Scientist: The target is a type II toxin-antitoxin system mRNA interferase toxin of the RelE/StbE family, from Rudanella; toxins of this family cut messenger RNA. The starting binder is an antibody Fv with a heavy chain (HC) and a light chain (LC).
Target sequence: MQYTIAWTENARDEIRAILDYMLDHWEDGVTNRLADEIQKVADQLSAFPYLGIQHERYSSLRLIRVKPYYRLLYTVVEEKKEVLILNVLDTRQQ
Starting binder: VH: QVQLQQPGAELVKPGASVKLSCKASGYTFAGYNMHWVKQRPGHGLEWIGEILPLSGFINYNEKIQKKATLTADKSSSTAFMQLSSLTSEDSAVYYCARSDPLGLMDVWGAGTTVTVSS VL: DILLTQSPAILSVSPGERVSFSCRASQSIGKDLHWYQQRTNGSPRLLIKYASQSVSGIPSRFSGSGSGTDFTLSINSVESEDIANYYCQQIMGWPDTFGSGTKLEIK

Predicted structure:
């Protein structure tokens, strides 16, 4: 069963800002790798929506690593068969 | 108790290949990434790559010469690393280690000592 | 890739002394810095995760601090069983990397 991947407006803004910054600084190899990694993780979540580790405080939220430096915070909306990406978190920030 | 079982030693000839095994027990094998790490005498630890058995997704260390091919067999709860075209620089202890979905390596095998000699 | 530089290469201290291990990253890694102990003929053991978080089963004399590029592992009262090599690691950059290690010796 394939789940649909959806992004909140906030998460789309976050990923757009990250990718735009990388493109402006001519880090083509790193930018391409991040975009590929995001797509690979999204494909994994579409097939295995509960793959991520549960959030320590909010059990309906999950985290999964996206190299380099990022994690996706997401939830599964079972009635829609949907993985909803809420945030793209930078592991270098507190 | 979570355990990763590795053979103690492998002796191989230069130019040959070897397939190292890492048999997992005490946890759901498919849901944790399995990593491979090389340690040469006098050269700390070097990350080789990782595989998630559930999906088959693999990441290799692109900064080193590719010698490894990672596979996993969910039915036997065993991860494998095949090393090819062996030279004396491949003589090392090779560890497997599992990680959570954030990449933290909390359980390590005892390591397999690979000796490449003519 | 991210270089993790550990200093010094060897620490030699007396039992009961406080000791600190340094790990410096070539670029900011936030708190994505993890510490491992490896005793002679042993495999690595996770001591501290995410720069400063404790790990179940690890003695409380071990602690970690730092963020960004400068990180410290401390043992507040060294015991003879602490003789080992200590490695730092980062796991969020490409590729995963370990520091060169610091060997702890007891006088």
């Amino acid at each position: 069963m394939q789940y649909t991947i959806a992004w909140t407006e906030n998460a789309r803004d976050e990923i757009r800002a990250i990718l735009d910054y990388m493109l402006d600084h001519w880090e083509d190899g790193v930018t391409n790798r991040l975009a590929d990694e995001i797509q690979k993780v999204a494909d994994q979540l579409s097939a295995f929506p509960y793959l991520g580790i549960q959030h320590e405080r909010y059990s309906s939220l999950r985290l999964i690593r996206v190299k380099p430096y990022y994690r996706l915070l997401y939830t599964v909306v079972e009635e829609k068969k949907e993985v909803l990406i809420l945030n793209v978190l930078d592991t270098r920030q507190q | 108790q979570v355990q990763l079982q590795q053979p103690g030693a492998e002796l191989v000839k230069p130019g040959a290949s070897v397939k190292l095994s890492c048999k997992a027990s005490g946890y759901t094998f498919a849901g944790y990434n399995m990593h491979w790490v090389k340690q040469r005498p006098g050269h700390g630890l070097e990350w080789i790559g990782e595989i998630l058995p559930l999906s088959g997704f693999i990441n290799y260390n692109e900064k080193i010469q590719k010698k490894a091919t990672l596979t996993a067999d969910k039915s036997s709860s065993t991860a494998f690393m095949q090393l090819s075209s062996l030279t004396s620089e491949d003589s090392a202890v090779y560890y497997c280690a599992r990680s959570d979905p954030l990449g933290l390596m909390d359980v390590w095998g005892a390591g397999t000592t690979v000796t490449v000699s003519s | 890739d991210i270089l993790l530089t550990q200093s010094p290469a060897i620490l030699s201290v007396s039992p009961g002394e406080r000791v600190s291990f340094s790990c410096r990253a070539s670029q900011s890694i936030g708190k994505d810095l993890h510490w491992y102990q490896q005793r002679t003929n042993g495999s690595p053991r996770l001591l501290i995760k995410y720069a400063s978080q404790s790990v179940s089963g690890i003695p409380s004399r071990f602690s970690g601090s730092g963020s960004g590029t400068d990180f410290t592992l401390s043992i507040n009262s060294v015991e003879s069983e602490d003789i080992a090599n200590y490695y730092c690691q980062q796991i969020m950059g490409w590729p995963d990397t370990f520091g060169s290690g610091t060997k702890l010796e007891i006088k």
How does it sit?

Colleague: First, a caution: every structure and every outcome here is computed by a structure prediction model, and none has been tested at the bench. Binder residues carry HC or LC and are numbered sequentially along each chain; anything else I call the target's.

In the starting model, the heavy chain covers a helical stretch and a neighboring strand of the target. HC L54 and HC F57, both in CDR-H2, rest against the target's F48 and K40. In CDR-H3, HC L102 lies among the target's I53, L63, I64 and R71, while HC P101 touches G52 and I53 and pairs backbone to backbone with R65. The light chain works mostly through CDR-L3: LC M92 and LC W94 lie over a basic stretch around the target's R65, K67, P68 and Y69. Three acids answer that positive charge: HC E50 with R65, HC E62 with R33, and LC D96 with K67.

Scientist: The first step is one substitution in CDR-L3, LC M92F. What does it do?

Colleague: It is predicted to stabilize the complex strongly, so it becomes the running best. The methionine touched the target's R65, Y69 and T91 and shared a backbone hydrogen bond with Y69. The phenylalanine packs on Y69 and R92 instead, and that hydrogen bond is gone. Elsewhere, HC A30 now meets F48 and HC L54 reaches D43 and A47, though HC E50 loses its salt bridge with R65. The likely gain is an aromatic ring beside a tyrosine and an arginine, both good partners for one.

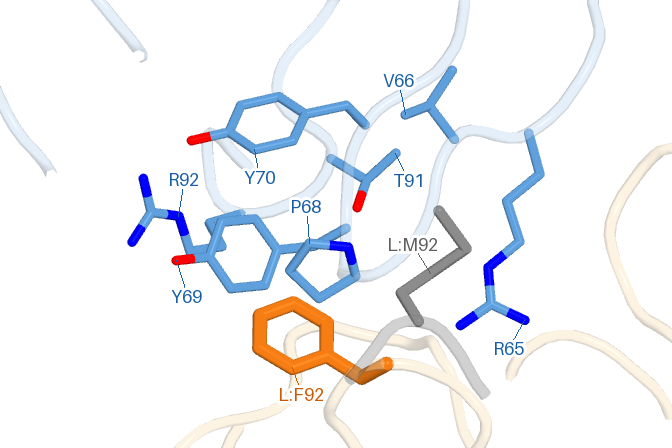
LC M92F, with the old side chain in gray, the new one in orange and the target's residues, including Y69, T91 and R92, in blue. Throughout, dashed lines are the polar contacts of just the one model drawn; some don't hold up in repeat predictions, and the text doesn't count them.

Scientist: On that background, LC D32E in CDR-L1 lengthens an acid by one carbon. Does it matter?

Colleague: The complex is predicted to be about as stable as before, and the running best stays. The aspartate had no steady partner on the target; the longer glutamate forms a salt bridge with the target's R71, and LC F92 also picks up T91. Perhaps the new bridge gains little because both charges must give up water to pair.

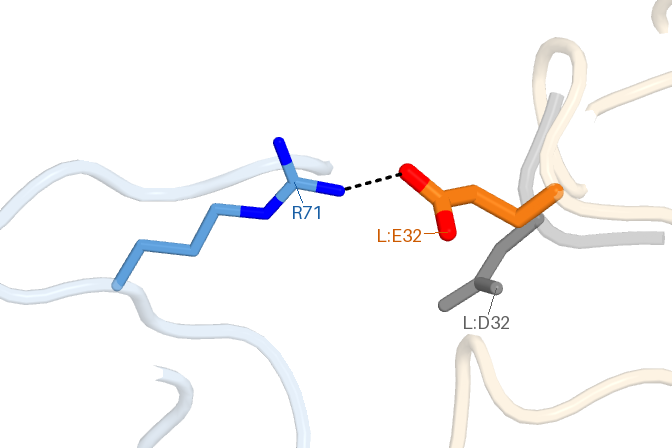
LC D32E beside the target's R71.

Scientist: Next is HC A30L, in CDR-H1.

Colleague: This one is predicted to destabilize the complex strongly, and it is dropped. Alanine sat against the target's F48; leucine has no steady contact with the target at all. More greasy surface might sound helpful beside a phenylalanine, but leucine is also bulkier, and there may be too little room for it.

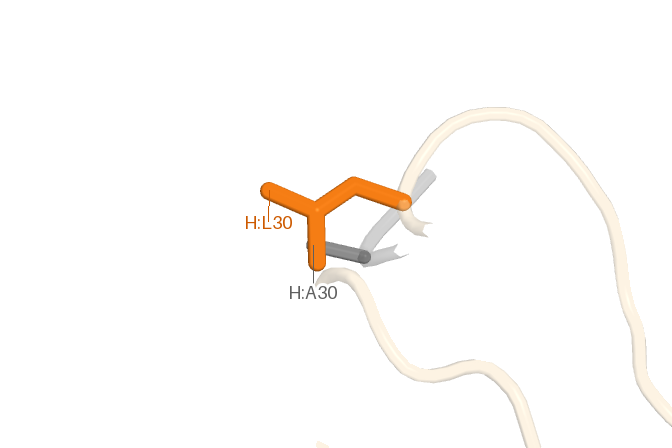
HC A30L, with the old binder laid onto the new pose; no target residue is close enough to be drawn.

Scientist: Then three substitutions together: HC N33H in CDR-H1, HC G103N in CDR-H3 and LC I91G in CDR-L3.

Colleague: Together they are predicted to destabilize the complex strongly, so the running best is unchanged. The model no longer settles on a way for the two proteins to dock, which leaves no new contacts to read. Before the change, HC N33 and HC G103 made only light contact, while LC I91 packed on the target's R65 and gave it a backbone hydrogen bond. Glycine has no side chain to pack there, which may contribute, but the three can't be separated.

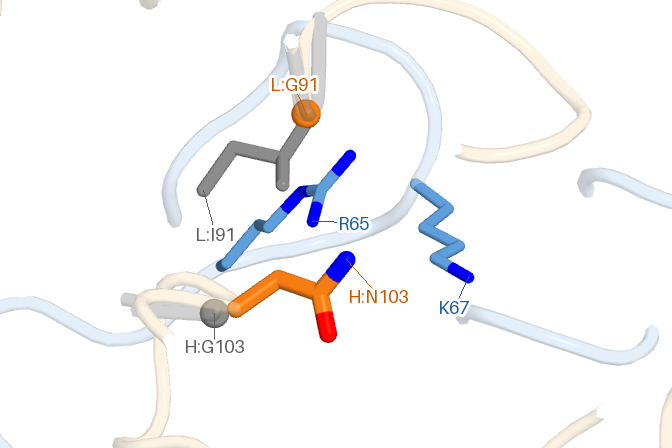
LC I91G and HC G103N near the target's R65 and K67, with the variant laid onto the earlier design's pose.

Scientist: Another triple: HC L52M in CDR-H2, HC L102Y in CDR-H3 and LC F92L in CDR-L3.

Colleague: Again a strong predicted destabilization, and nothing is carried forward. All three positions were in contact: HC L52 with the target's K40 and Q44, HC L102 with I53, L63, I64 and R71, and LC F92 with Y69 and R92. The variant has no reliable docked position. Losing the aromatic ring at LC 92 may hurt, but this step can't say which substitution does the damage.

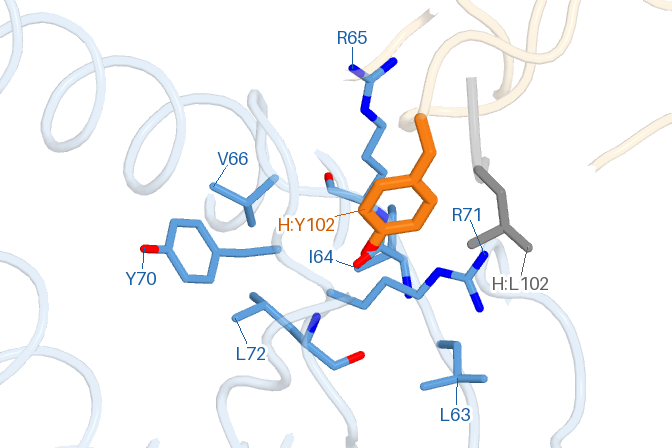
HC L102Y near the target's L63, I64 and R71, with the variant laid onto the earlier design's pose.

Scientist: Back to HC 30, this time with an aromatic: HC A30Y.

Colleague: It is predicted to destabilize the complex strongly, and is not kept. Yet the tyrosine still packs on the target's F48, as the alanine did. So keeping that contact isn't enough. Size is again the simplest suspect, since tyrosine is much larger than alanine.

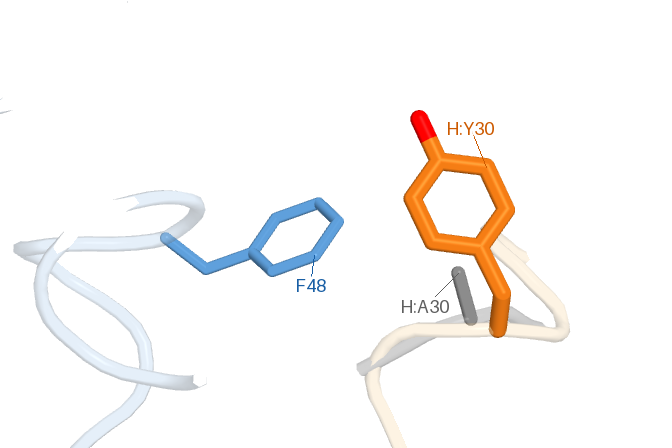
HC A30Y beside the target's F48.

Scientist: And HC A30V, a smaller increase at the same place?

Colleague: That is also predicted to destabilize the complex, plainly but less than leucine or tyrosine did. The running best stands. Valine keeps the contact with F48, and LC F92 even gains one with T91, so the contact list doesn't show the cost. All three results do fit a position with little room beyond alanine.

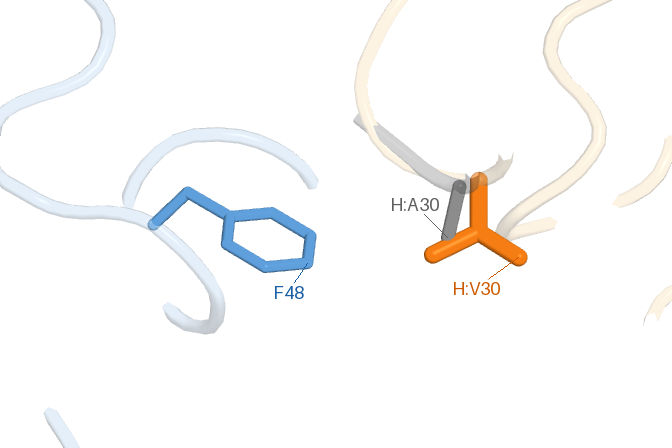
HC A30V beside the target's F48.

Scientist: HC L102D puts an acid in the middle of CDR-H3's greasy contact. How does that fare?

Colleague: Stability is predicted to be about the same, so the design isn't replaced. The leucine touched I53, L63, I64 and R71 on the target. The aspartate keeps I53 and forms a salt bridge with R71, while LC D32 gains one with R65. A plausible reading is that the new charge pairing makes up for the lost nonpolar packing.

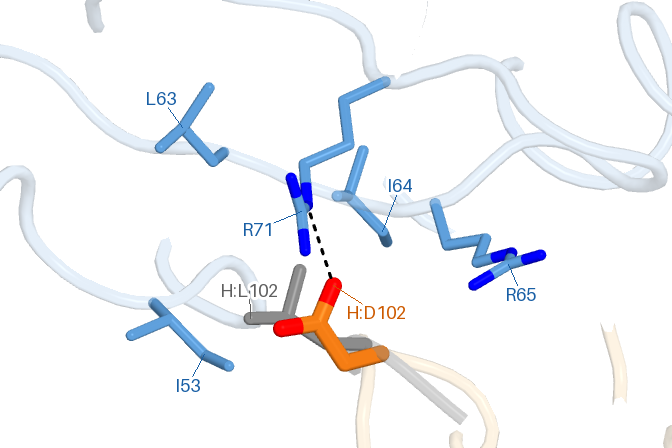
HC L102D among the target's I53, L63, I64, R65 and R71.

Scientist: Now HC L52V, alone, in CDR-H2.

Colleague: The prediction is a strong destabilization, and the running best remains. HC L52 packs on the target's K40 and Q44; with valine, the model finds no dependable docking. Valine is also greasy but shorter, so it may simply not fill the space.

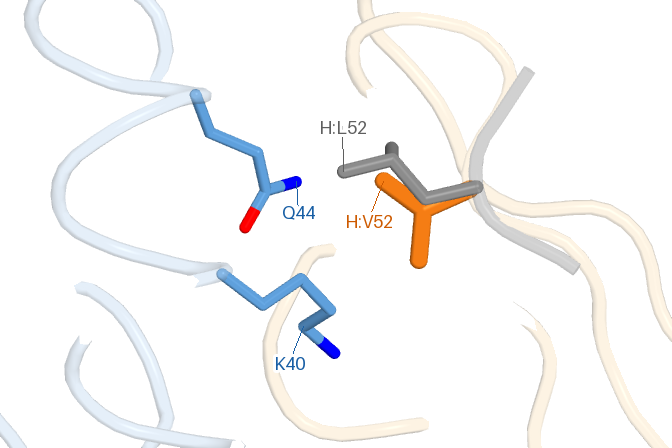
HC L52V near the target's K40 and Q44, with the variant laid onto the earlier design's pose.

Scientist: If valine is too short, consider something larger: HC L52Y.

Colleague: It too is predicted to destabilize the complex strongly, and it is set aside. The docked arrangement is lost here as well, so the contacts with K40 and Q44 can't be compared. Tyrosine is bigger than leucine and carries a polar hydroxyl, and either could be a poor match.

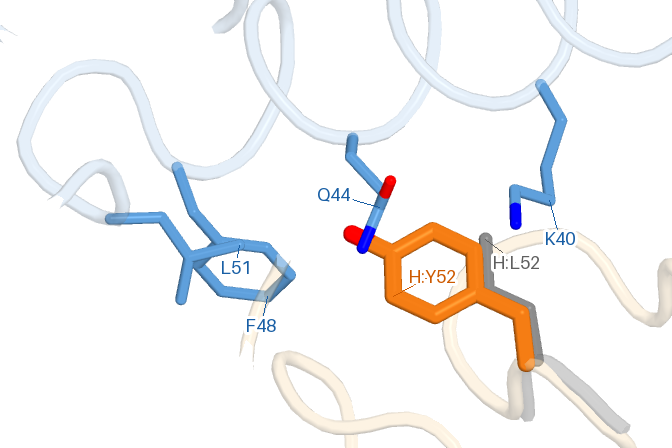
HC L52Y near the target's K40, Q44, F48 and L51, with the variant laid onto the earlier design's pose.

Scientist: HC L52I keeps the same atoms as leucine and only moves the branch.

Colleague: Even so, it is predicted to destabilize the complex strongly, and leucine stays. Once more there is no trustworthy pose. Since isoleucine is as large and as greasy as leucine, shape seems to matter here, not just oiliness.

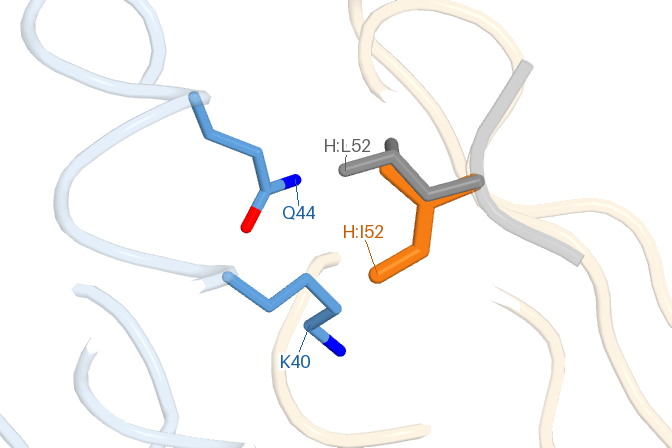
HC L52I near the target's K40 and Q44, with the variant laid onto the earlier design's pose.

Scientist: The next step combines HC G31A in CDR-H1, LC G30S in CDR-L1 and LC P95S in CDR-L3.

Colleague: The trio is predicted to stabilize the complex, and all three substitutions carry forward as the new running best. HC A31 keeps the backbone hydrogen bond to the target's Q44 that the glycine made, and its added methyl packs on F48. LC S30 only grazes T91, and LC S95 has no steady contact. Nearby, the backbones of LC G93 and LC W94 gain hydrogen bonds to R65 and K67, and HC E50 no longer sits close to the like-charged E37, though HC L54 gives up D43. The extra nonpolar contact at HC 31 may help, but no single substitution can be given the credit.

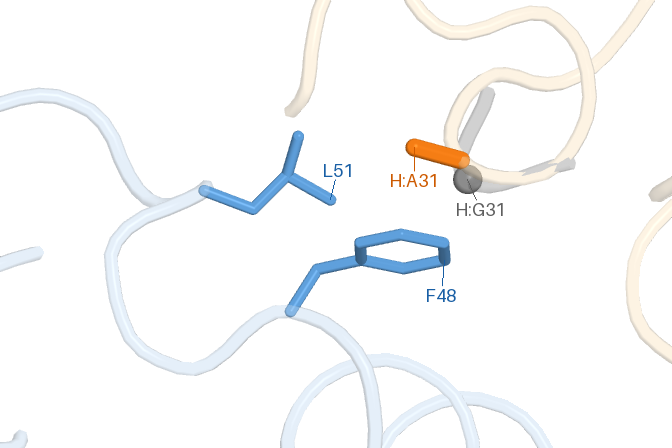
HC G31A near the target's F48 and L51.

Scientist: On the new background, HC F57D in CDR-H2 trades a ring for a charge.

Colleague: It is predicted to leave stability about where it was, so the phenylalanine stays. The ring packed on the target's D36, E37 and K40; the aspartate touches only K40. Its charge is opposite to that of K40, which may offset the lost packing.

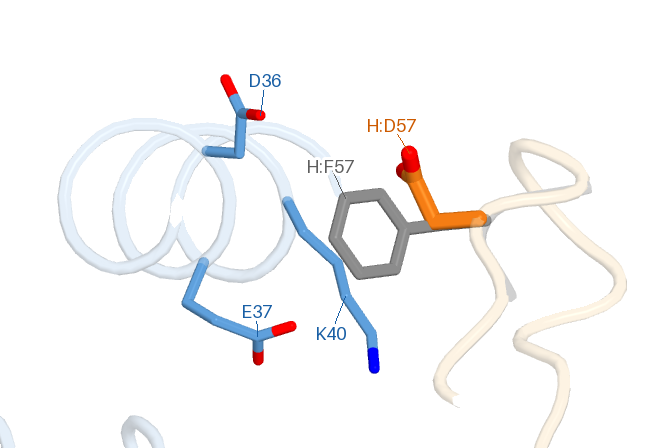
HC F57D near the target's D36, E37 and K40.

Scientist: Three heavy-chain substitutions together: HC Y32H in CDR-H1, HC S55T in CDR-H2 and HC L102I in CDR-H3.

Colleague: No real change is predicted, and the running best holds. HC H32 still packs on the target's L51. HC T55 makes light contact with K40 and now D43. HC I102 keeps I53 and I64 but loses L63 and R71. These are mostly modest swaps that preserve much of the contact, which fits the flat result, though opposing effects could be hidden inside it.

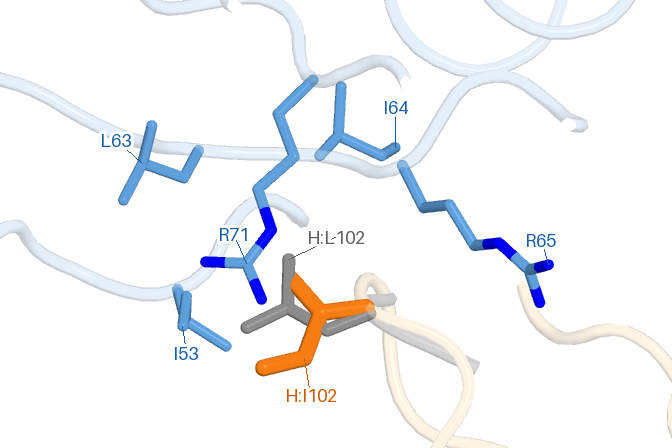
HC L102I among the target's I53, L63, I64, R65 and R71.

Scientist: Then HC E50W and HC N59H, both in CDR-H2, with LC W94D in CDR-L3.

Colleague: The combination is predicted to destabilize the complex strongly and is rejected. In the running best, HC E50 bridges to the target's K67, HC N59 hydrogen-bonds to E37, and LC W94 packs on R33, L34, K67 and P68. With all three replaced, the docking is no longer resolved. Tryptophan at HC 50 removes a negative charge facing a lysine, one possible cause among several.

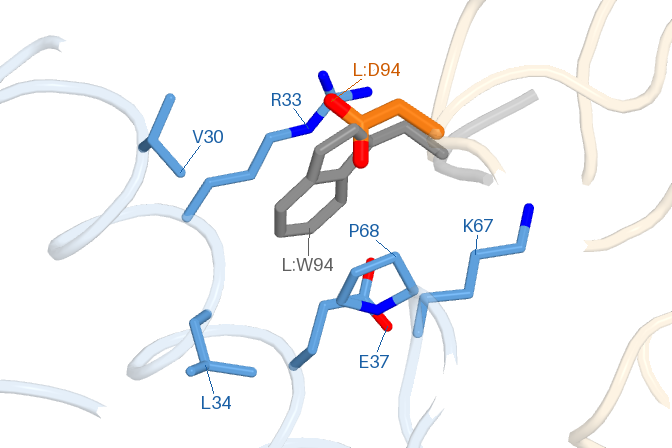
LC W94D near the target's R33, L34, K67 and P68, with the variant laid onto the earlier design's pose.

Scientist: What about HC F57I with HC P101D and HC L102V, the latter two in CDR-H3?

Colleague: A strong destabilization is predicted, and none of them is kept. This time the pose can be read. HC D101 loses its backbone pairing with R65 and nearly all its packing on L51, G52, I53 and I64. HC V102 only brushes I53, and HC I57 holds K40 alone. New contacts appear, including a salt bridge from LC D32 to R71, but they don't compensate. A charge in place of proline beside those nonpolar residues is a likely problem, though the blame is shared.

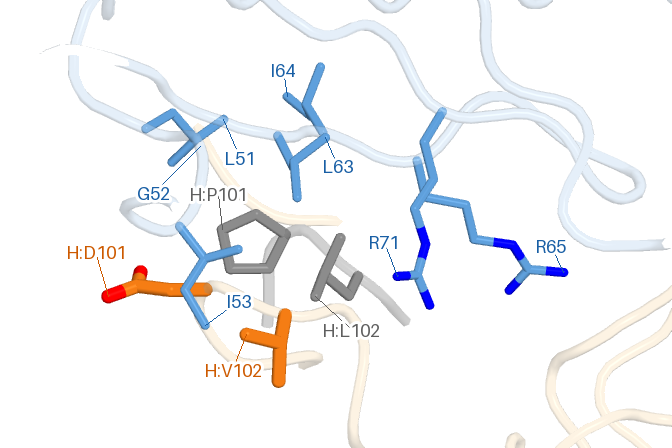
HC P101D and HC L102V near the target's L51, G52, I53, L63, I64, R65 and R71.

Scientist: And HC L54F in CDR-H2 with LC D32E and LC D96Y?

Colleague: Stability is predicted to be much the same, so the running best is kept. HC F54 holds A47 and F48 and adds D43. LC E32 bridges to R71. LC Y96, however, replaces salt bridges to R65 and K67 with one hydrogen bond to R65, and HC A30 loses F48. Gains and losses may roughly cancel.

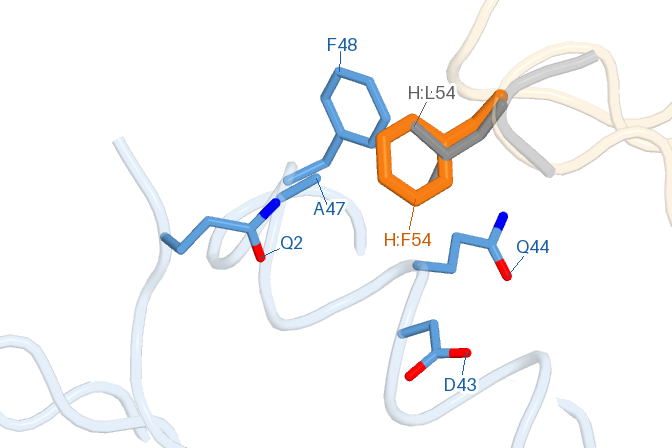
HC L54F near the target's D43, Q44, A47 and F48.

Scientist: So which design comes out on top?

Colleague: The one carrying LC M92F, HC G31A, LC G30S and LC P95S, predicted to be far more stable in complex than the start.
Best design: VH: QVQLQQPGAELVKPGASVKLSCKASGYTFAAYNMHWVKQRPGHGLEWIGEILPLSGFINYNEKIQKKATLTADKSSSTAFMQLSSLTSEDSAVYYCARSDPLGLMDVWGAGTTVTVSS VL: DILLTQSPAILSVSPGERVSFSCRASQSISKDLHWYQQRTNGSPRLLIKYASQSVSGIPSRFSGSGSGTDFTLSINSVESEDIANYYCQQIFGWSDTFGSGTKLEIK

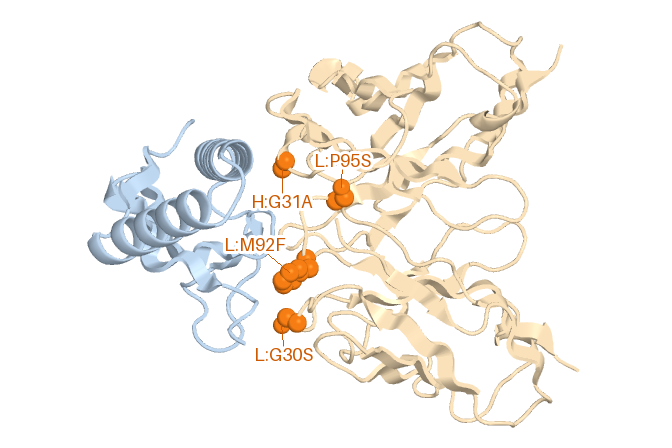
The whole complex, with the target in pale blue, the binder in pale orange and the side chains that differ from the start as orange spheres.

Scientist: What, then, does this target want from a binder?

Colleague: The predictions favor a snug, nonpolar heavy-chain surface and a light chain that offers rings and acids to a basic stretch.

At HC 52, against the target's K40 and Q44, they favor leucine itself: valine, isoleucine and tyrosine each fail alone. At HC 30, beside F48, they favor alanine and penalize everything larger that was tried. HC P101 is probably worth keeping for its contacts around I53 and R65, though its replacement was only tried in company. HC 102 is more forgiving, since an acid that can reach R71 does about as well as leucine. HC 57 also accepts an acid near K40.

On the light chain, an aromatic ring at LC 92, against Y69 and R92, is the clearest single gain. LC W94 covers R33, K67 and P68, and HC E50, HC E62 and LC D96 supply negative charge to the target's arginines and lysines. Keeping them is the cautious choice, but no step isolates any of them, and LC D96Y is tolerated in a combination.

What to avoid, then, is bulk at HC 30 and any reshaping of HC 52. It is also unwise to count contacts alone: the tyrosine at HC 30 keeps its contact and still fares badly, while a new salt bridge at LC 32 brings no clear gain.